# Designing a minibinder against a HicA family toxin

The target is a type II toxin-antitoxin system HicA family toxin from Anaerolineae.

Target sequence: MVSKAEKRLELLEQMRKSKSNWKKEDIERLYREFGFIMRHGSNHDIVLHPEFPMLRATLARHKALPKGYVQFAVKLIDRLLELQKGSIDE

Starting binder sequence: EDYFDEAFDYNEKFSDLFLKKVSKSREEIERAFDFMTDIFAAVMEVIEEYEENEDNNDKKAEKAIAEFKKILEDFLKQFQ

Co-folded model of the target and the binder:
Amino acid sequence: MVSKAEKRLELLEQMRKSKSNWKKEDIERLYREFGFIMRHGSNHDIVLHPEFPMLRATLARHKALPKGYVQFAVKLIDRLLELQKGSIDE
Amino acid sequence: EDYFDEAFDYNEKFSDLFLKKVSKSREEIERAFDFMTDIFAAVMEVIEEYEENEDNNDKKAEKAIAEFKKILEDFLKQFQ
């Protein structure tokens, strides 16, 4: 049985291994699985984390996103995980 | 030529620099990152228009990135 936490880690690892052929919906799902909130901007969606104000990103409204959006999402979530571990290990 | 990589790379490096140089309340940090993210979204829109129209003027994308960097650098000065 794959838990919800295991499913989000699997998605993160898949994107870490390959940055191509992901749809916007996949990236949105990844962000939401890790607790990010979406706000609609005029031409881009704004991604933010309610607990960590420096964790901000954008997503284009186009269905096909350049691989840079995937790369940034992985980096941002890796930073989130580091921050969460630091908080716990105190 | 790869304007997405340039914009993403600068945004990451500037955000790290900002956090190193600026010690402010959580609320002030939130407002600052809201602003920086809005500016980043604007430059990304210009780059996306360039990529969708490959015959578009490289100078428009280059100018947008230069203005993006200038705006962020000036913003940091407000905290020094």

All structures here are predicted, and every binding outcome is computed from those models rather than measured.

## 1. D16W and M44V

With D16W and M44V, the mutant comes out behind in the prediction. On the binder's first helix, D16 trades its salt bridge to target R79 for tryptophan contacts with target M54 and L83. On the second helix, the shorter V44 meets target G68 instead of Y69. The binder also settles in a different position, and either change could be responsible.

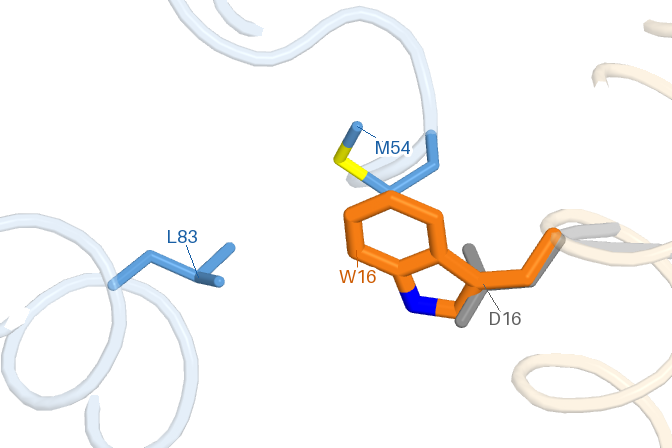
D16W near target M54 and L83, with the old binder overlaid on the new pose; old side chains are gray, new ones orange and target residues blue. These views use one predicted model apiece and draw its polar contacts as dashes; the text goes by what most predictions agree on, which may be fewer bonds.

## 2. F40L

F40L raises predicted affinity. In the second helix, F40 only grazes target T58, whereas leucine rests against target F72. The smaller, more flexible side chain probably fits better beside that ring. Binder D5 also gains a hydrogen bond to target Q71 and a salt bridge to K75, though a few contacts elsewhere lapse. This mutant becomes the parent sequence.

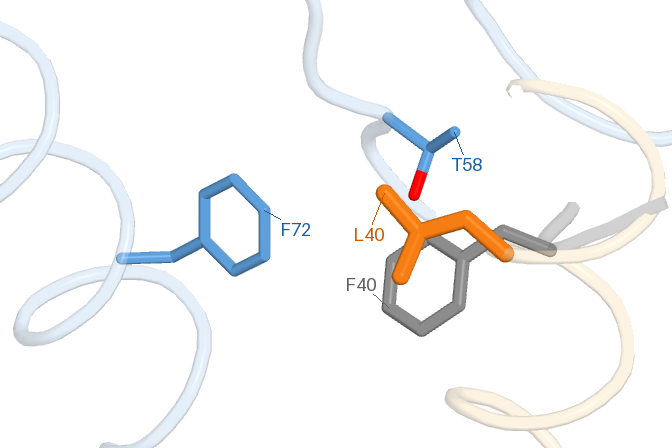
F40L with target T58 and F72.

## 3. E12Y and E52Q

Together, E12Y and E52Q leave predicted affinity about level. Binder E12 gives up a salt bridge to target R79, and the tyrosine lies against target M54, L55 and R79. Binder D16 loses its bridge to R79 too, so the added packing may just offset the lost charge pairing. Binder Q52 merely brushes target P66. Neither change is kept.

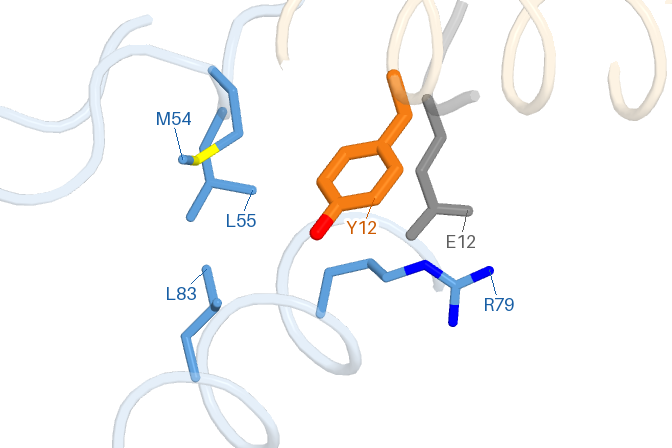
E12Y with target M54, L55, R79 and L83.

## 4. D34R and A41S

Predicted affinity is lower with D34R and A41S. Binder D34 forms salt bridges with target R39 and R56. Arginine still touches R56 but puts positive charge beside positive charge, a likely cost. Binder S41 keeps alanine's contacts with target H44 and T58 and adds a hydrogen bond to H44, which does not rescue the pair.

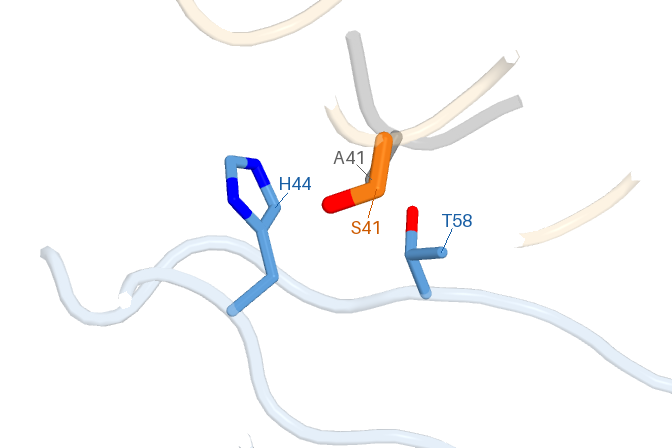
A41S with target H44 and T58.

## 5. F8M and A41I

The mutant carrying F8M and A41I falls far behind in the prediction. In the first helix, methionine retains phenylalanine's contacts with target F72 and K75 but loses L76. Binder I41 leaves target H44 and T58 for Y69 and F72, and the binder moves on the target. A bulky, branched residue may not fit in alanine's place, although its effect is not separated from that of F8M.

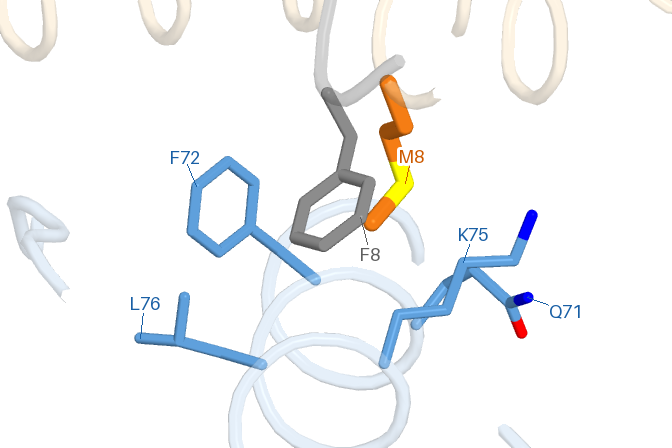
F8M with target Q71, F72, K75 and L76.

## 6. F8Q

F8Q alone makes no appreciable difference to predicted affinity. The binder's glutamine stays against target F72 and K75, loses L76 and forms a hydrogen bond to the backbone of F72. That bond may compensate for the missing ring. The parent sequence keeps F8.

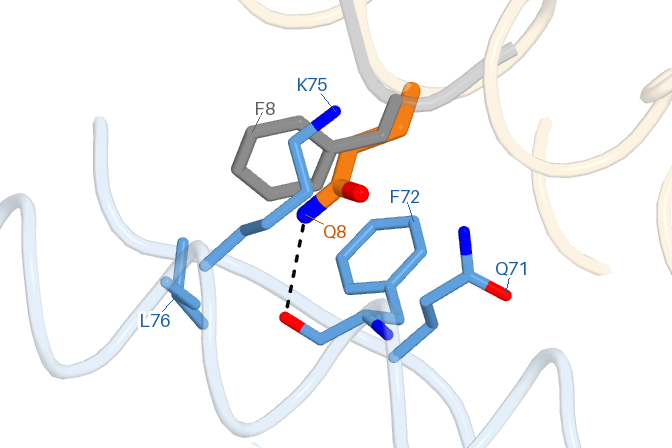
F8Q with target Q71, F72, K75 and L76.

## 7. F8Q and E48G

Combining F8Q with E48G also gives a tie in the prediction. Binder Q8 behaves as before. In the second helix, glycine removes E48's hydrogen bond to target Y69 and most of its contact with target P66. Since F8Q alone is neutral, these interactions appear to contribute little. The parent sequence stands.

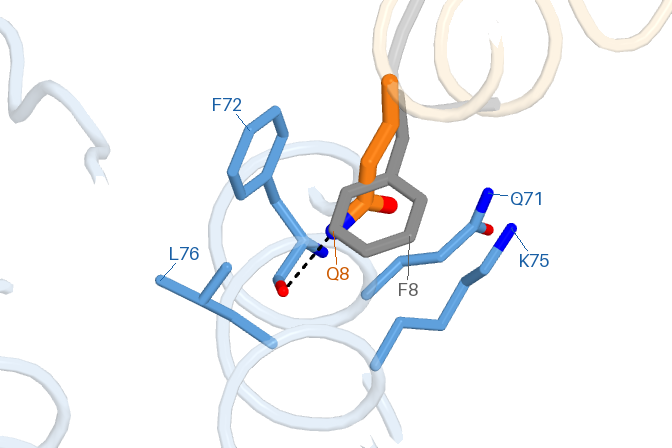
F8Q, from the mutant that also carries E48G, with target Q71, F72, K75 and L76.

## 8. D34T and L40F

D34T paired with the reversion L40F comes out behind in the prediction. Binder T34 hydrogen bonds to target R56 but cannot replace the salt bridges to R39 and R56. Binder F40 loses leucine's contact with target F72, the binder repositions, and its D5 lets go of target Q71 and K75. Undoing the earlier gain could explain the drop, so the cost of D34T remains uncertain.

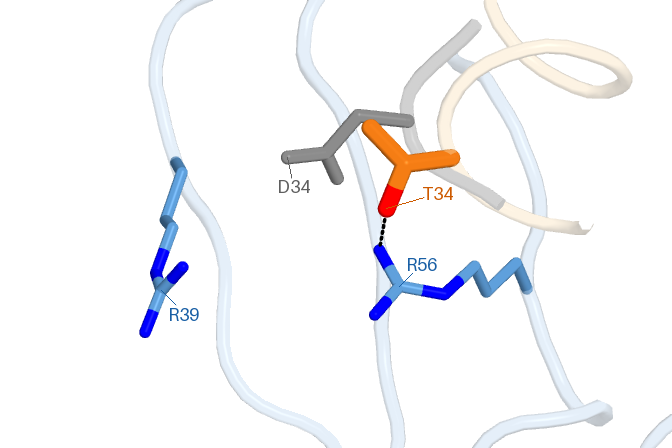
D34T with target R39 and R56.

## 9. F8M and N11S

F8M with N11S lowers predicted affinity. This time binder M8 preserves phenylalanine's contacts with target F72, K75 and L76. Binder N11 only skims target R56 and F72, and serine skims F72 alone. The salt bridge from binder D16 to target R79 disappears, but these small differences do not clearly explain the result.

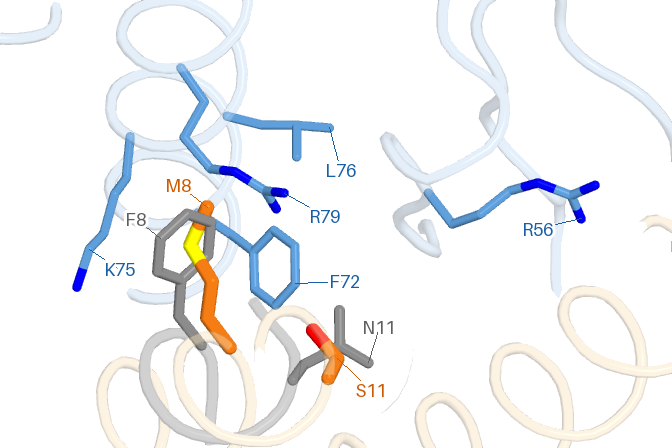
F8M and N11S with target R56, F72, K75, L76 and R79.

## 10. F4W and F8Q

The mutant with F4W and F8Q comes out ahead in the prediction. Near the start of the first helix, F4 lies against target P66 and G68, while tryptophan covers G68 and Y69. Binder Q8 again bonds to the backbone of target F72. Because F8Q alone is neutral, the gain probably comes from W4, whose broad ring suits the flat surface a glycine leaves exposed. Both changes enter the parent sequence.

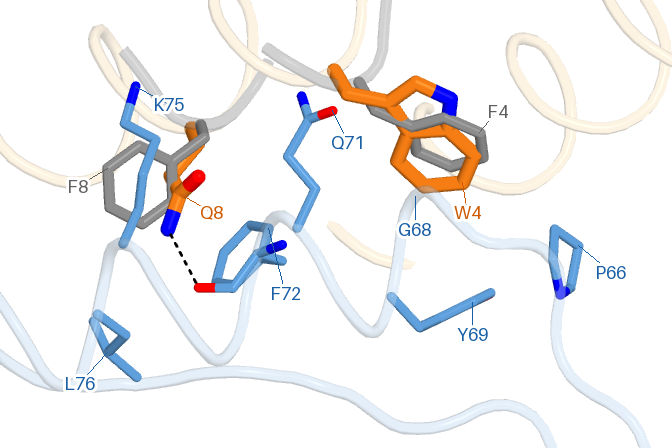
F4W and F8Q with target P66, G68, Y69, Q71, F72, K75 and L76.

## 11. D34N and L40D

With D34N and L40D, predicted affinity is far lower. The complex cannot be modelled reliably, so the new contacts are unknown. D34N removes the binder charge that pairs with target R39 and R56, and L40D puts a charge where leucine meets target F72. Burying an aspartate there would probably be costly, but both changes may contribute.

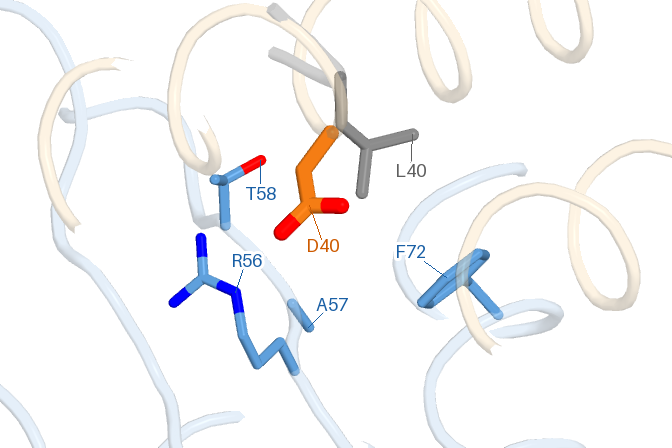
L40D with target R56, A57, T58 and F72.

## 12. D9R and E48Q

D9R and E48Q put the mutant behind the parent sequence in the prediction. Binder D9 has a salt bridge to target K75, whereas arginine finds no lasting partner. Binder D5 also loses its hydrogen bond to target Q71. Binder Q48 touches target P66 just as glutamate does, making the charge reversal near K75 the likelier cause.

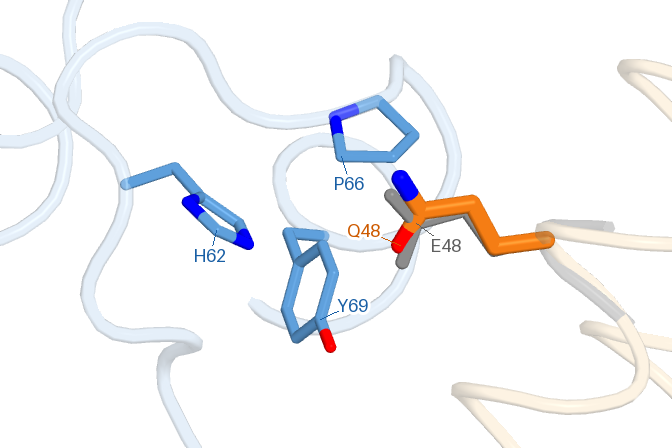
E48Q with target H62, P66 and Y69.

## 13. D34Y and A41N

Predicted affinity drops with D34Y and A41N. Binder Y34 lies against target R39 and I46 but gives up the salt bridges to R39 and R56. Binder N41 adds hydrogen bonds to target H44 and T58. Elsewhere, binder D16 parts from target R79 and binder F33 from target M54. The new contacts apparently do not repay these losses.

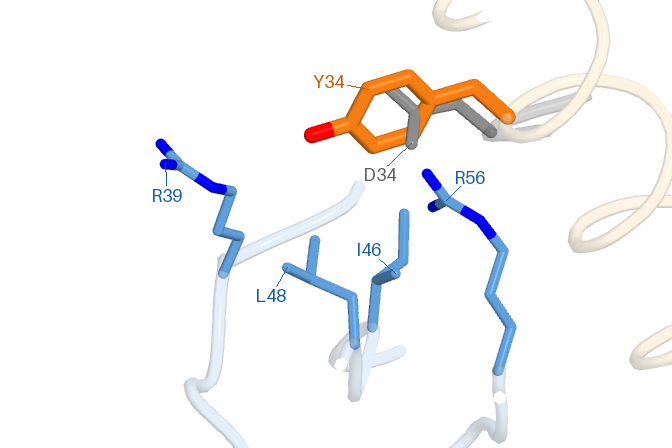
D34Y with target R39, I46, L48 and R56.

## 14. L19E and M44Q

The L19E and M44Q mutant trails in the prediction. Binder L19 rests on target M54, which glutamate hardly reaches. Binder M44 lies against the rings of target Y69 and F72, while glutamine hydrogen bonds to target T58 instead. Both changes replace hydrophobic packing with a polar group, a plausible reason for the decline, though their shares are unknown.

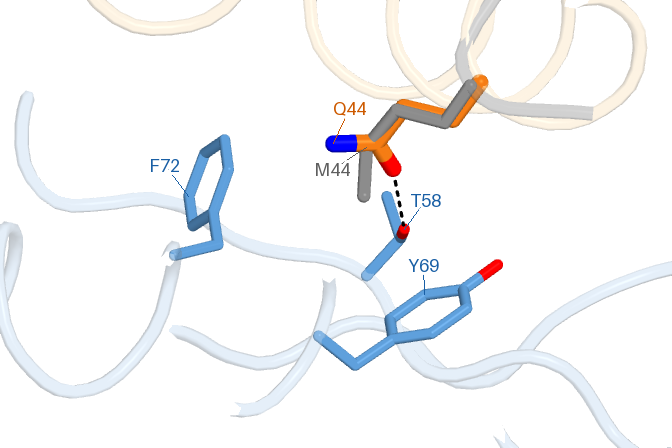
M44Q with target T58, Y69 and F72.

## 15. D9E and A41V

Predicted affinity is lower for D9E with A41V. Binder E9 keeps the negative charge but loses the salt bridge to target K75, suggesting that length matters too. Binder V41 touches target H44 and T58, as alanine does, though with more bulk. Binder E45 gains a hydrogen bond to target H44, and binder E12 loses its bridge to target R79. No single cause stands out.

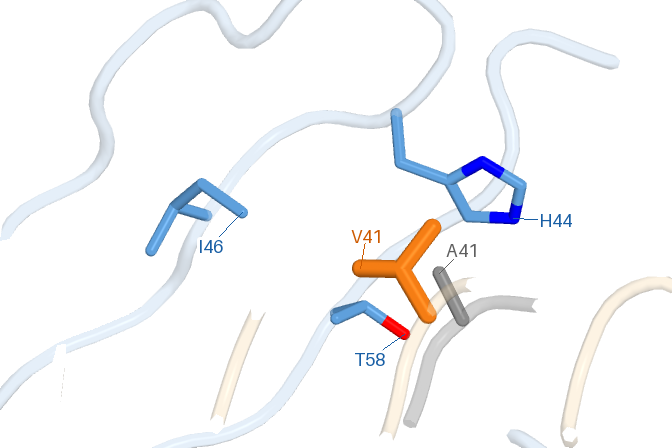
A41V with target H44, I46 and T58.

## 16. Q8W and A41Q

Q8W and A41Q together come out behind in the prediction. Binder W8 reaches target L76 but forfeits the hydrogen bond to the backbone of F72, and nearby binder W4 moves from target Y69 to F72. Binder Q41 adds hydrogen bonds to target T58 and Y69. Despite these extra contacts, either larger side chain may disturb the fit.

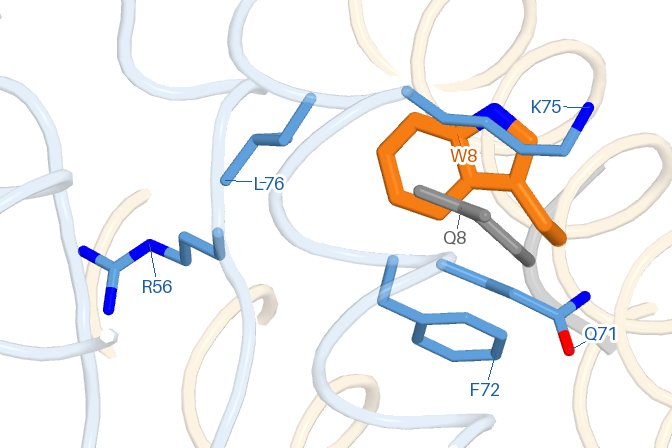
Q8W with target R56, Q71, F72, K75 and L76.

## 17. N11L and D38E

With N11L and D38E, predicted affinity is higher. In the second helix, D38 has no consistent target partner, but the longer glutamate hydrogen bonds to target H44. Binder L11 loses asparagine's faint contact with target R56, so any benefit is probably indirect, perhaps through leucine's preference for helices. Binder S15 also gains a hydrogen bond to target R79. The credit cannot be divided, and both changes join the parent sequence.

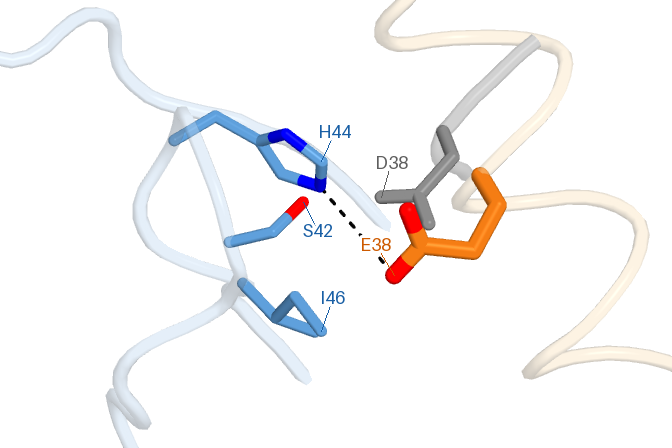
D38E with target S42, H44 and I46.

## 18. S15N and D16T

S15N with D16T reduces predicted affinity. Both first-helix positions release target R79: binder S15 loses its hydrogen bond and D16 its salt bridge. Binder N15 instead bonds to the backbone of target M54, which T16 only brushes. In the second helix, binder F33 loses contact with target M54 and binder T37 with target R56.

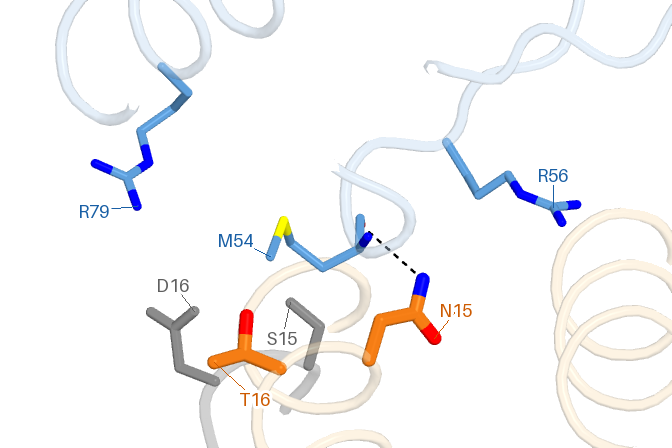
S15N and D16T with target M54, R56 and R79.

## 19. D16T

On its own, D16T is roughly even with the parent sequence in the prediction. Binder positions 15 and 16 again release target R79, while binder E12, S15 and L19 gain contacts with target L55, M54 and P53, respectively. The salt bridge at 16 therefore seems replaceable, and the previous drop points to S15N, at least alongside T16. The change is not kept.

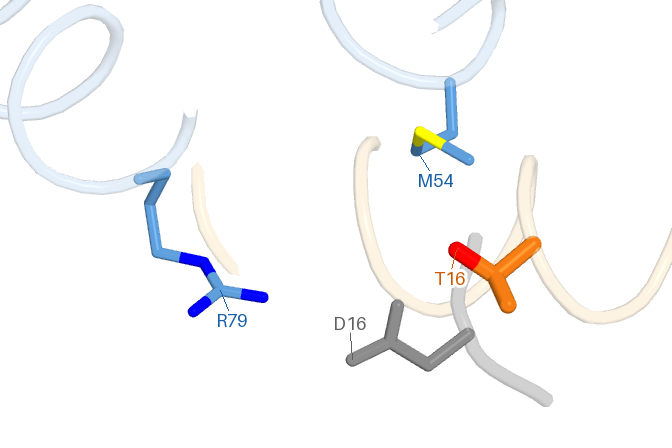
D16T with target M54 and R79.

## What this target wants from a binder

The best design is mutant 17, carrying F4W, F8Q, N11L, D38E and F40L. Its interface is modelled with confidence, and it comes out far ahead of the starting design in the prediction.

Final binder sequence: EDYWDEAQDYLEKFSDLFLKKVSKSREEIERAFDFMTEILAAVMEVIEEYEENEDNNDKKAEKAIAEFKKILEDFLKQFQ

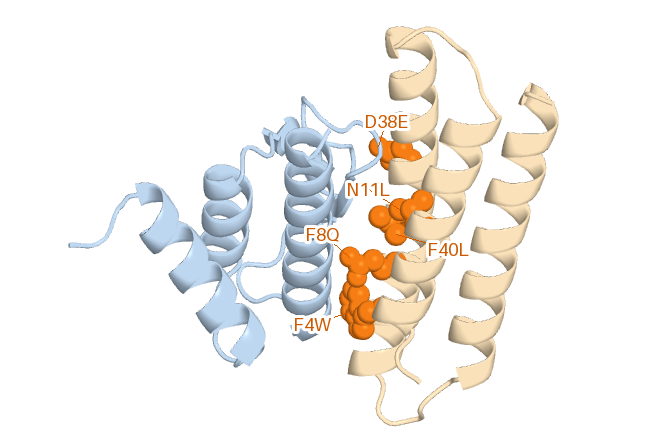
The final complex, with the target pale blue, the binder pale orange and the side chains that differ from the start as orange spheres.

The predictions favor well-fitted hydrophobic side chains around target G68, Y69 and F72: tryptophan at binder position 4, leucine at 40 and, less certainly, methionine at 44. Binder position 8 accepts phenylalanine or glutamine. A second patch, target P53 and M54, is covered by binder L19, I29 and F33, of which only L19 is varied.

Around this packing, the predictions favor acidic residues facing the target's positive charges: binder D5 and D9 at target K75, binder E12 at target R79, and binder D34 at target R56. Binder E38 reaches target H44, though its benefit is not separated from that of L11. Binder D16 and E48 can each give up their polar contacts at little predicted cost.

Near target H44 and T58, the predictions favor keeping alanine at binder position 41. Every mutant that enlarges it falls behind, even with new hydrogen bonds, as does every mutant that replaces binder D34. These changes all come paired with another, so the evidence is suggestive. With the same caveat, the things to avoid are positive charge at binder positions 9 and 34, charged or polar groups at 19, 40 and 44, and asparagine at 15.